# Fitting an antibody to a bacterial TusA family protein

This site poses a mixed chemical problem. Hydrophobic side chains lie among lysine, arginine and aspartate, so a binder has to cover oily surface while accommodating the charges and backbone groups around it. The target is a bacterial sulfurtransferase of the TusA family, and the binder is an antibody Fv.

Target sequence: MKPKADHYLDLRGIIPPISLLKVTQMFREMKPNEILEILGRDPDTRTDMFKILPDFAYDLIVMEEMEQDASYRVQVKKRTDIRNK

Starting antibody: VH: QVQLVQSGSELKKPGASVRISCKASGYTITDSGMNWVRQAPGQGLEWMGWIYAGAGEATYAQAFTGRFVFSLDTSVNTAYLQINSLEAGDTAVYYCARLDKELGRALAYWGQGTLVTVSS VL: QSALTQPPSASGSPGQSVTISCTGTSSEILSFFFLSWYQQHPGSAPKLIIYEGSKRPSGVPDRFSGSKSGNTASLTVSGLQAEDEADYYCSSLAINNRTVFGGGTKLTVL

Computed backbone of the complex, before any changes:
Amino acid sequence: MKPKADHYLDLRGIIPPISLLKVTQMFREMKPNEILEILGRDPDTRTDMFKILPDFAYDLIVMEEMEQDASYRVQVKKRTDIRNK
Amino acid sequence: QVQLVQSGSELKKPGASVRISCKASGYTITDSGMNWVRQAPGQGLEWMGWIYAGAGEATYAQAFTGRFVFSLDTSVNTAYLQINSLEAGDTAVYYCARLDKELGRALAYWGQGTLVTVSS
Amino acid sequence: QSALTQPPSASGSPGQSVTISCTGTSSEILSFFFLSWYQQHPGSAPKLIIYEGSKRPSGVPDRFSGSKSGNTASLTVSGLQAEDEADYYCSSLAINNRTVFGGGTKLTVL
């Protein structure tokens, strides 16, 4: 049974600069231990989102790839960052 | 360019403690986590865990909860692995390693390794 | 404590291709996207040769390639050379932000 996410972003059909902005904004607004699910298709956005998210700020829970259309589904769980309290 | 330089080899008796240093250059150790990896003689790589400043505590693989302690000294940009109550089975090479976000979060940077020999 | 499954050894003659497999559970291999391969010569630290399942860092020859078929990741070394004789490890991000290594494969060039 896949975990239910607290937040959802569908990035399929959205251009990369806007996609990355949406991910960054949502992640900043999330509370610790909340899960964000992202659906996407653009491989550059996938690579870049893991570059822009803070190091060790999340746990990667799900990463699925659908071979027929190269889309992906990602779930990240936000960690508590004690340096920012 | 990122470099990880580890302290020299150690010869210890059972029951002693050892502290291995891993000095980083080319980045600030608070910006990324430090992983520790063990390799016993003639054996494979074994992930021990990682530490980073934002987590509040280190993460240890199950086999390494107890006698193994990770720490950071940000004033000298150095990570440490301390092994307490050394046993003969702790004889191994210990590596520090750091991921690279641009390389799929793979362990792109490795220290040269520190041999710890535990002998009675 | 778990490890990814690799054959303990592999061999080939110069100029041939050799493929090394890597398998694990879904909790050990979260995604092919986070699967990496390392080469280790005796006395040296491991060196990253494949990341994101199939990409090569700068300076790694294109005769090293990574792929997936079903739930199995593979490293292929084509045009085998004497210098390729080394130990090879796969690694993946696992559940709970842990890292898992394979048991390692000793590649011998005949």
């Amino acid at each position: 049974m896949k975990p239910k996410a607290d937040h959802y972003l569908d990035l399929r059909g959205i251009i990369p600069p806007i996609s990355l902005l949406k991910v960054t904004q949502m992640f900043r607004e999330m509370k610790p231990n909340e899960i964000l699910e992202i659906l996407g298709r653009d491989p550059d956005t996938r690579t870049d989102m893991f570059k822009i998210l803070p190091d060790f700020a999340y746990d990667l829970i799900v990463m699925e790839e659908m071979e027929q259309d190269a889309s992906y589904r990602v779930q990240v769980k936000k960690r508590t960052d004690i340096r920012n309290k | 360019q990122v470099q990880l330089v580890q302290s020299g080899s150690e010869l210890k008796k059972p029951g002693a403690s050892v502290r291995i240093s891993c000095k980083a250059s080319g980045y600030t150790i608070t910006d990324s986590g430090m992983n520790w990896v063990r390799q016993a003689p003639g054996q494979g790589l074994e992930w021990m865990g990682w530490i980073y400043a934002g987590a509040g505590e280190a993460t240890y693989a199950q086999a390494f909860t107890g006698r193994f302690v990770f720490s950071l000294d940000t004033s000298v940009n150095t990570a440490y692995l301390q092994i307490n109550s050394l046993e003969a089975g702790d004889t191994a090479v210990y590596y520090c390693a750091r991921l690279d976000k641009e390389l799929g979060r793979a362990l792109a940077y490795w220290g040269q390794g520190t041999l710890v020999t535990v002998s009675s | 404590q778990s490890a990814l499954t690799q054959p303990p050894s592999a061999s080939g003659s110069p100029g041939q291709s050799v493929t090394i497999s890597c398998t694990g559970t879904s909790s050990e291999i979260l995604s092919f996207f986070f699967l990496s391969w390392y080469q280790q010569h005796p006395g040296s630290a491991p060196k990253l040769i494949i990341y994101e399942g199939s990409k090569r860092p700068s300076g790694v020859p294109d005769r090293f390639s990574g792929s997936k078929s079903g739930n199995t990741a593979s490293l292929t070394v084509s045009g085998l050379q004497a210098e390729d004789e080394a130990d090879y490890y796969c690694s993946s991000l696992a559940i709970n932000n842990r890292t898992v290594f394979g048991g390692g494969t000793k590649l011998t060039v005949l």

All structures and changes in binding described here are computed, and none has been measured. Antibody residues carry H: or L: for the heavy or light chain and are numbered sequentially along each. Residues without a prefix belong to the target.

At the start, H:Trp50, H:Tyr52 and H:Leu99 gather around Phe56, while H:Lys101 and H:Glu102 form salt bridges with Asp55 and Lys51. The light chain covers Phe50, Leu60 and Met63. Each mutant is built on the best design so far and compared with it.

## H:Glu102→Ala and H:Arg105→Gly

What happens when CDR-H3 gives up two charged side chains? Predicted binding is weaker. H:Glu102 had paired with Lys51, and H:Arg105 had hydrogen-bonded to Tyr58. Alanine and glycine can do neither, but the mutant's placement is too uncertain to assign blame.

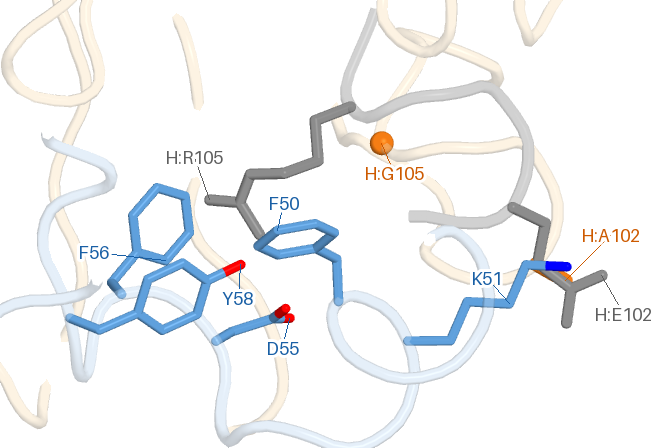
H:Glu102→Ala and H:Arg105→Gly near Lys51 and Tyr58, with old side chains gray, new ones orange and target residues blue. The close-ups each come from a single predicted structure, whose polar contacts are dashed; a bond that most other predictions lack is treated as absent in the text.

## H:Gly33→Arg and H:Arg105→Phe

How does the antibody fare with arginine in CDR-H1 and phenylalanine in CDR-H3? The pair is computed to be unfavorable. H:Gly33 only grazed Phe56, where arginine might be crowded, and phenylalanine cannot keep the hydrogen bond to Tyr58. With no reliable bound structure, these remain guesses.

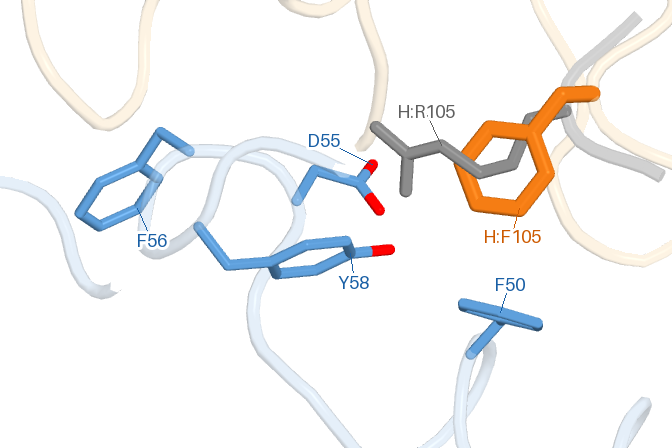
H:Arg105→Phe beside Phe50, Asp55, Phe56 and Tyr58.

## H:Ala53→Trp and H:Glu102→Trp

What do two tryptophans do here? Predicted binding hardly changes. In CDR-H2, H:Trp53 lies against Arg83 and makes a backbone hydrogen bond to it, where alanine scarcely reached. H:Trp102 keeps contact with Lys51 but forfeits the salt bridge. Gain and loss may cancel. The starting design stays.

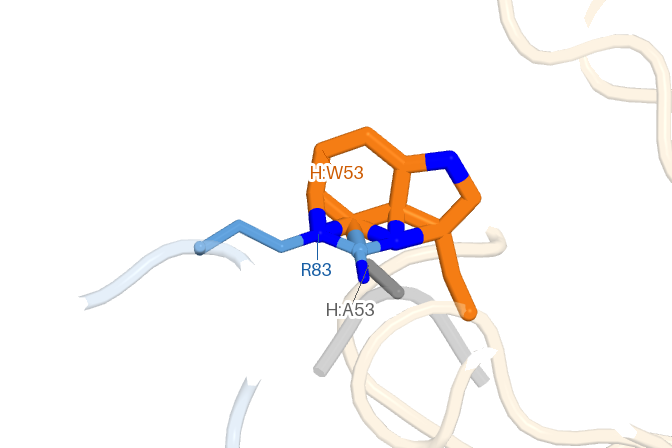
H:Ala53→Trp next to Arg83.

## L:Ser31→Trp and L:Ile95→Val

And a larger residue in CDR-L1, with a smaller one in CDR-L3? Predicted binding is stronger. L:Ser31 met only Met63, whereas tryptophan spreads along the strand from Leu60 to Met63. L:Val95 brushes Leu60 and Ile61, where isoleucine had no lasting contact. L:Asn96 and L:Asn97 also gain hydrogen bonds to the Leu60 backbone. Better coverage of this hydrophobic strand plausibly helps, and both mutations carry forward.

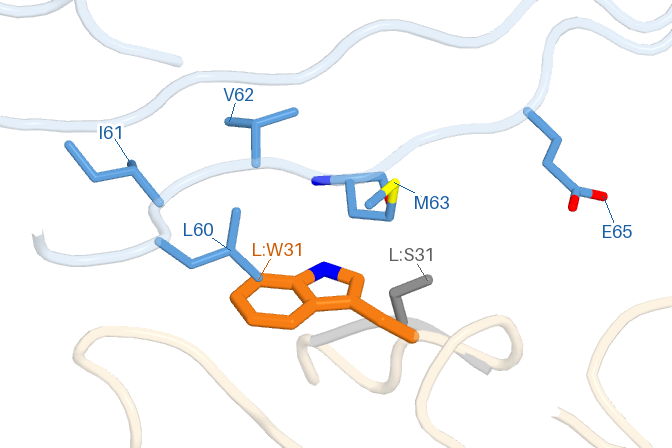
L:Ser31→Trp along Leu60, Ile61, Val62 and Met63.

## L:Glu28→Asp and L:Val95→Ile

Does it matter if one side chain loses a carbon and another regains one? The change is computed to be about neutral. Neither acid at L:28 holds on to the target, and isoleucine skims Leu60 and Ile61 just as valine does. This suggests the previous gain owed more to tryptophan. Neither mutation is kept.

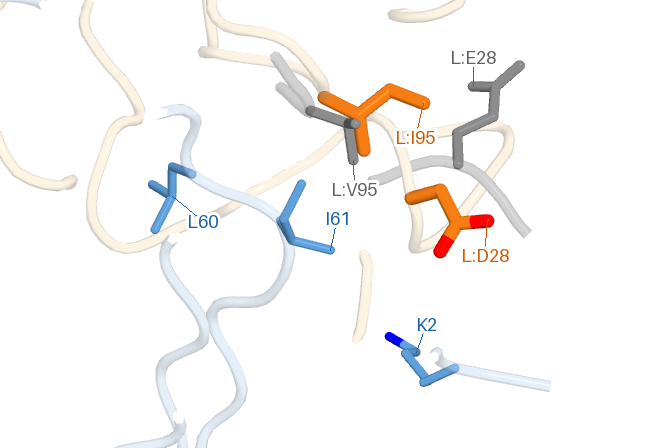
L:Glu28→Asp and L:Val95→Ile, shown with Lys2, Leu60 and Ile61.

## H:Tyr52→Met and L:Phe34→Glu

What follows from replacing an aromatic ring in each chain? Predicted binding is much weaker. H:Tyr52 had rested on Phe56 and hydrogen-bonded to the Asp55 backbone, while L:Phe34 sat among Phe50, Leu60 and Met63. Methionine lacks the hydroxyl, and a charge probably suits that oily patch poorly, though the mutant cannot be placed reliably.

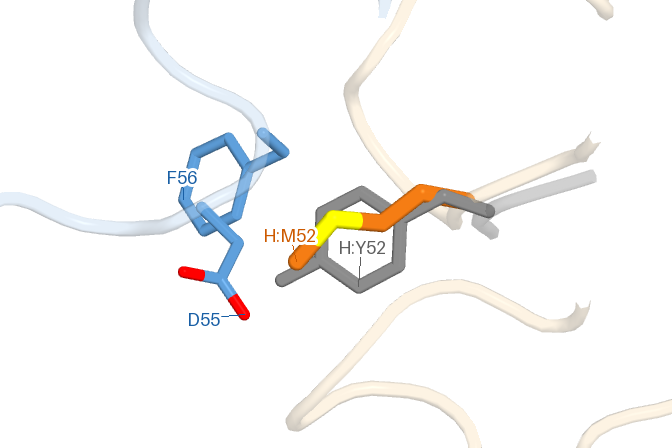
H:Tyr52→Met beside Asp55 and Phe56.

## H:Arg105→Lys and L:Phe34→Leu

How about substitutions that preserve charge and hydrophobicity? Predicted binding stays about level. H:Arg105, by now salt-bridged to Asp55, gives way to a lysine that just reaches Tyr58. Leucine retains only a light touch on Leu60, and L:Asn97 loses its bond to that residue's backbone. The contacts do not explain why these losses cost so little. The pair is set aside.

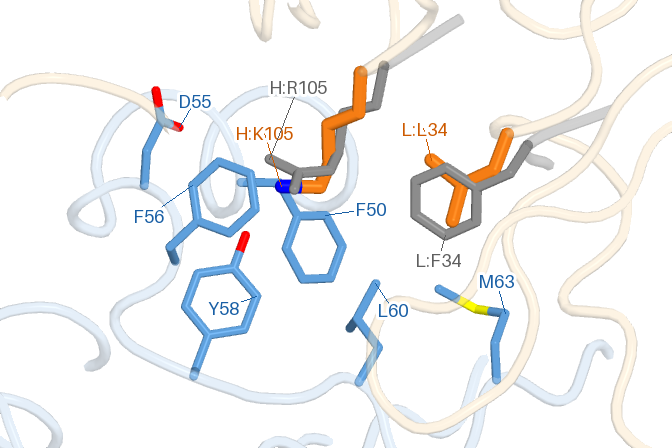
H:Arg105→Lys and L:Phe34→Leu near Phe50, Asp55, Tyr58, Leu60 and Met63.

## L:Phe34→Tyr and L:Asn96→Pro

What about an added hydroxyl and a proline in the light chain? Together they are computed to be strongly unfavorable, and the complex becomes uncertain. L:Asn96 had bonded backbone to backbone with Leu60, and proline restricts the loop and has no amide hydrogen to donate. Tyrosine may also bring unwelcome polarity to the patch L:Phe34 covered. Either could be responsible.

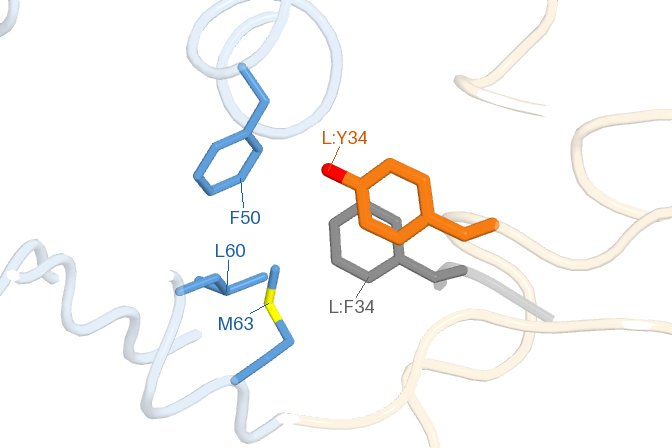
L:Phe34→Tyr among Phe50, Leu60 and Met63.

## H:Gly56→Met and H:Glu102→Trp

How does tryptophan at H:102 behave alongside methionine in CDR-H2? Predicted binding is essentially unchanged. Methionine settles against Ile82, which glycine hardly met, and tryptophan again contacts Lys51 without a salt bridge. That bridge appears replaceable, at least when packing is added. Neither mutation carries forward.

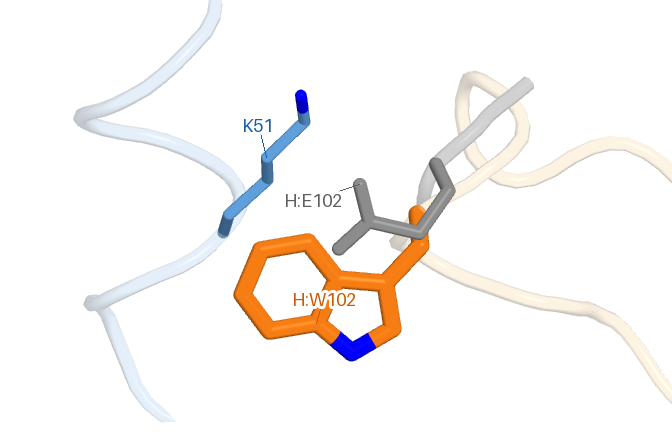
H:Glu102→Trp beside Lys51.

## H:Arg105→His and L:Trp31→Thr

What comes of histidine in CDR-H3 and threonine in CDR-L1? The combination is computed to be favorable. Histidine trades the Asp55 salt bridge for contact with Phe50 and a hydrogen bond to its backbone. Threonine keeps only Met63 from tryptophan's footprint, and L:Asn97 loses its bonds to the Tyr58 and Leu60 backbones.

Histidine's ability to both pack and hydrogen-bond may outweigh these losses, and would distinguish it from the phenylalanine tried earlier. Its effect is not isolated, however. Both mutations join the best design so far.

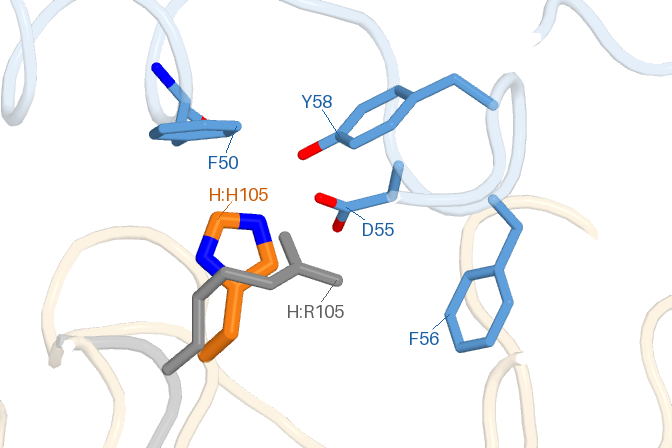
H:Arg105→His near Phe50, Asp55, Phe56 and Tyr58.

## L:Leu30→Gly and L:Asn96→Tyr

What if CDR-L1 sheds a side chain while CDR-L3 gains a ring? Predicted binding strengthens. Glycine gives up leucine's contact with Leu60 and just grazes Met63. L:Asn96 had by now drifted out of steady contact, but tyrosine restores the backbone bond with Leu60 and lies against Ile61.

L:Val95 also settles onto Ile61, and L:Asn97 bonds to the Tyr58 backbone. A better-seated CDR-L3 seems to outweigh a new approach of like charges, L:Lys55 and Lys51. Both mutations are kept.

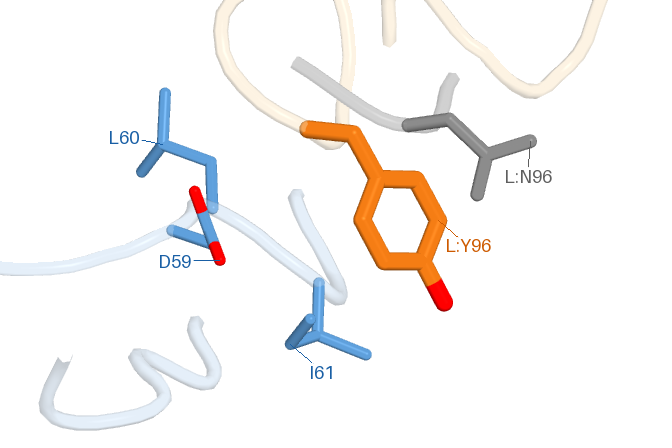
L:Asn96→Tyr alongside Asp59, Leu60 and Ile61.

## H:Gly33→Pro and L:Thr99→Tyr

How do proline in CDR-H1 and tyrosine in CDR-L3 fare? Predicted binding weakens. Proline presses on Phe56, which glycine only skimmed, and tyrosine brushes it where threonine made no steady contact. L:Leu93 and L:Asn97 also reach Phe56, and H:Tyr52 bonds to the Asp55 backbone, while H:Lys101 stops packing against Asp55. These mostly added contacts do not explain the decline, though proline could strain its loop.

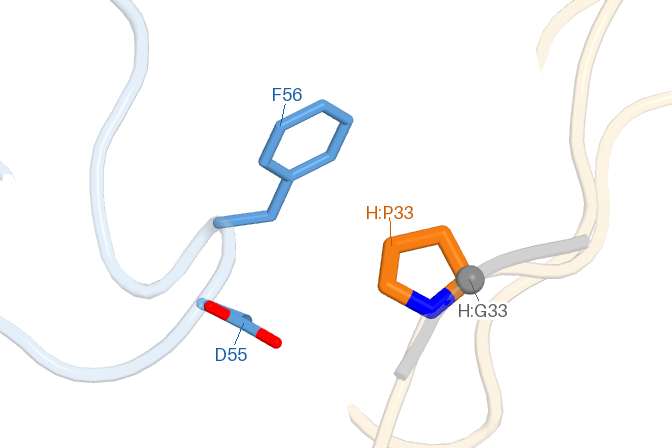
H:Gly33→Pro near Asp55 and Phe56.

## H:Thr30→Tyr and L:Tyr96→Val

What happens when CDR-H1 gains a tyrosine and CDR-L3 loses one? Predicted binding is far weaker. H:Tyr30 keeps threonine's backbone bond to Arg83 and adds packing there, and H:Lys101 gains a salt bridge with Asp55. Valine preserves the backbone bond with Leu60 but no longer covers Ile61, and L:Leu93 leaves Leu60. Lost hydrophobic cover is a plausible cause, although H:Tyr30 may contribute.

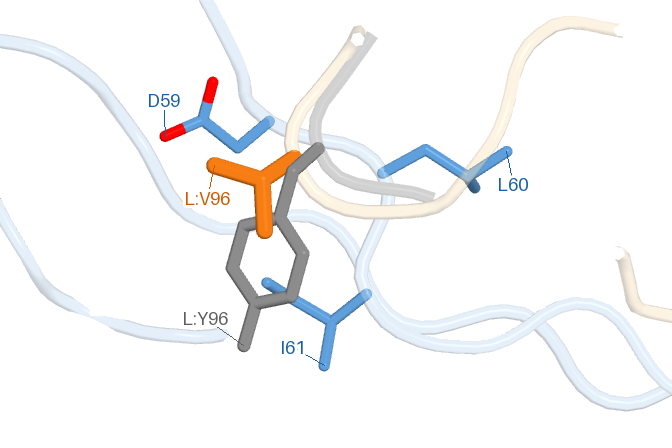
L:Tyr96→Val beside Asp59, Leu60 and Ile61.

## H:Tyr52→Leu and L:Leu93→Glu

What about leucine in CDR-H2 and glutamate in CDR-L3? This pair is computed to be highly unfavorable. Leucine still meets Phe56 but lacks the hydrogen bond H:Tyr52 now makes to Arg83. Glutamate abandons the contact L:Leu93 had with hydrophobic Leu60. The antibody shifts, breaking the backbone bonds from H:Thr30 to Arg83 and H:Gly54 to Ile82, and L:Phe34 leaves Met63. A gained H:Lys101 salt bridge with Asp55 does not compensate.

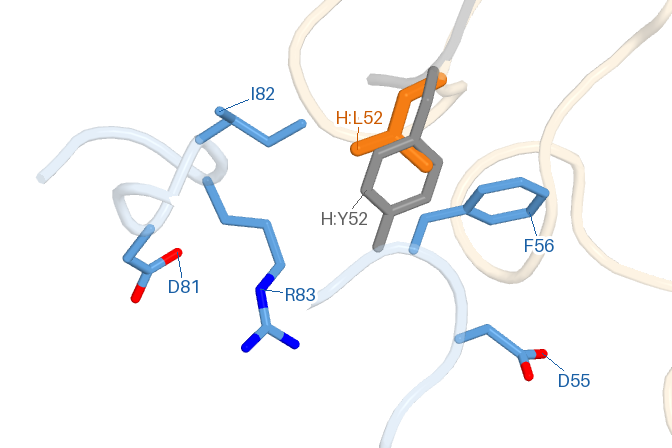
H:Tyr52→Leu with Asp55, Phe56, Ile82 and Arg83.

## H:Tyr52→Thr and L:Phe33→Leu

How do threonine and leucine serve in place of two rings? Predicted binding is again much weaker. Threonine touches Phe56 but loses the bond to Arg83. L:Leu33 keeps phenylalanine's contact with Arg46 and adds Phe50, yet H:Leu99 comes off Phe56 and L:Leu93 off Leu60. Tyrosine's combination of ring and hydroxyl may help seat the interface, though it is never replaced alone.

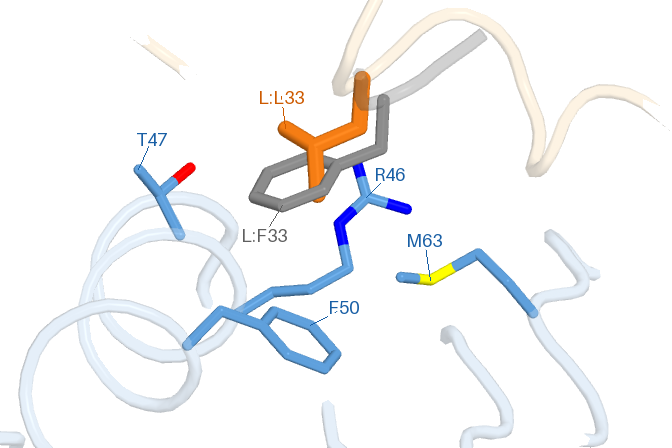
L:Phe33→Leu near Arg46, Thr47, Phe50 and Met63.

## The resulting design

The best design overall carries H:Arg105→His, L:Leu30→Gly, L:Ser31→Thr, L:Ile95→Val and L:Asn96→Tyr. Its predicted binding is far stronger than the starting antibody's, and its interface is modelled with confidence.

Final sequence: VH: QVQLVQSGSELKKPGASVRISCKASGYTITDSGMNWVRQAPGQGLEWMGWIYAGAGEATYAQAFTGRFVFSLDTSVNTAYLQINSLEAGDTAVYYCARLDKELGHALAYWGQGTLVTVSS VL: QSALTQPPSASGSPGQSVTISCTGTSSEIGTFFFLSWYQQHPGSAPKLIIYEGSKRPSGVPDRFSGSKSGNTASLTVSGLQAEDEADYYCSSLAVYNRTVFGGGTKLTVL

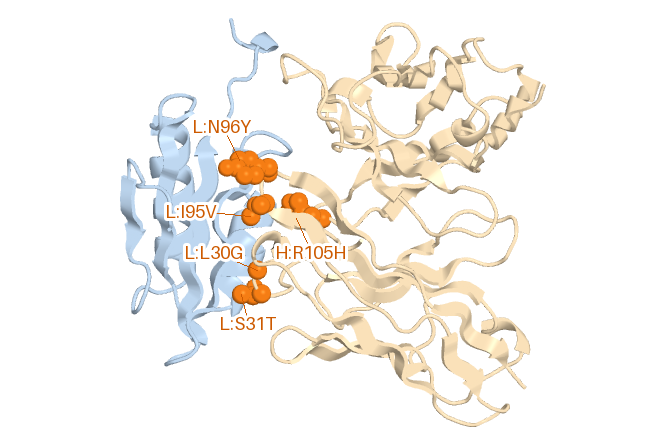
The whole final complex, with the target pale blue, the antibody pale orange and side chains that differ from the start as orange spheres.

## What this target wants

The predictions favor hydrophobic cover supported by backbone hydrogen bonds. Phe56 takes H:Trp50, H:Tyr52 and H:Leu99, with tyrosine also bonding to Arg83. The Phe50, Leu60 and Met63 patch suits nonpolar residues at L:34 and L:93. Along the strand, L:Tyr96 and L:Val95 cover Ile61, while L:Tyr96 and L:Asn97 bond to the target backbone. Histidine at H:105 suits Phe50, and H:Lys101 bonds to the backbones of Lys51 and Leu53.

Since the mutations come in pairs, the cautions are inferences. The predictions argue against replacing H:Tyr52 or H:Gly33, putting polar groups at L:34 or charge at L:93, and using proline or valine at L:96. Extra bulk near Ile82 and Arg83 brings no net computed gain in these mutants, and salt bridges appear less important than a close fit over the hydrophobic surface.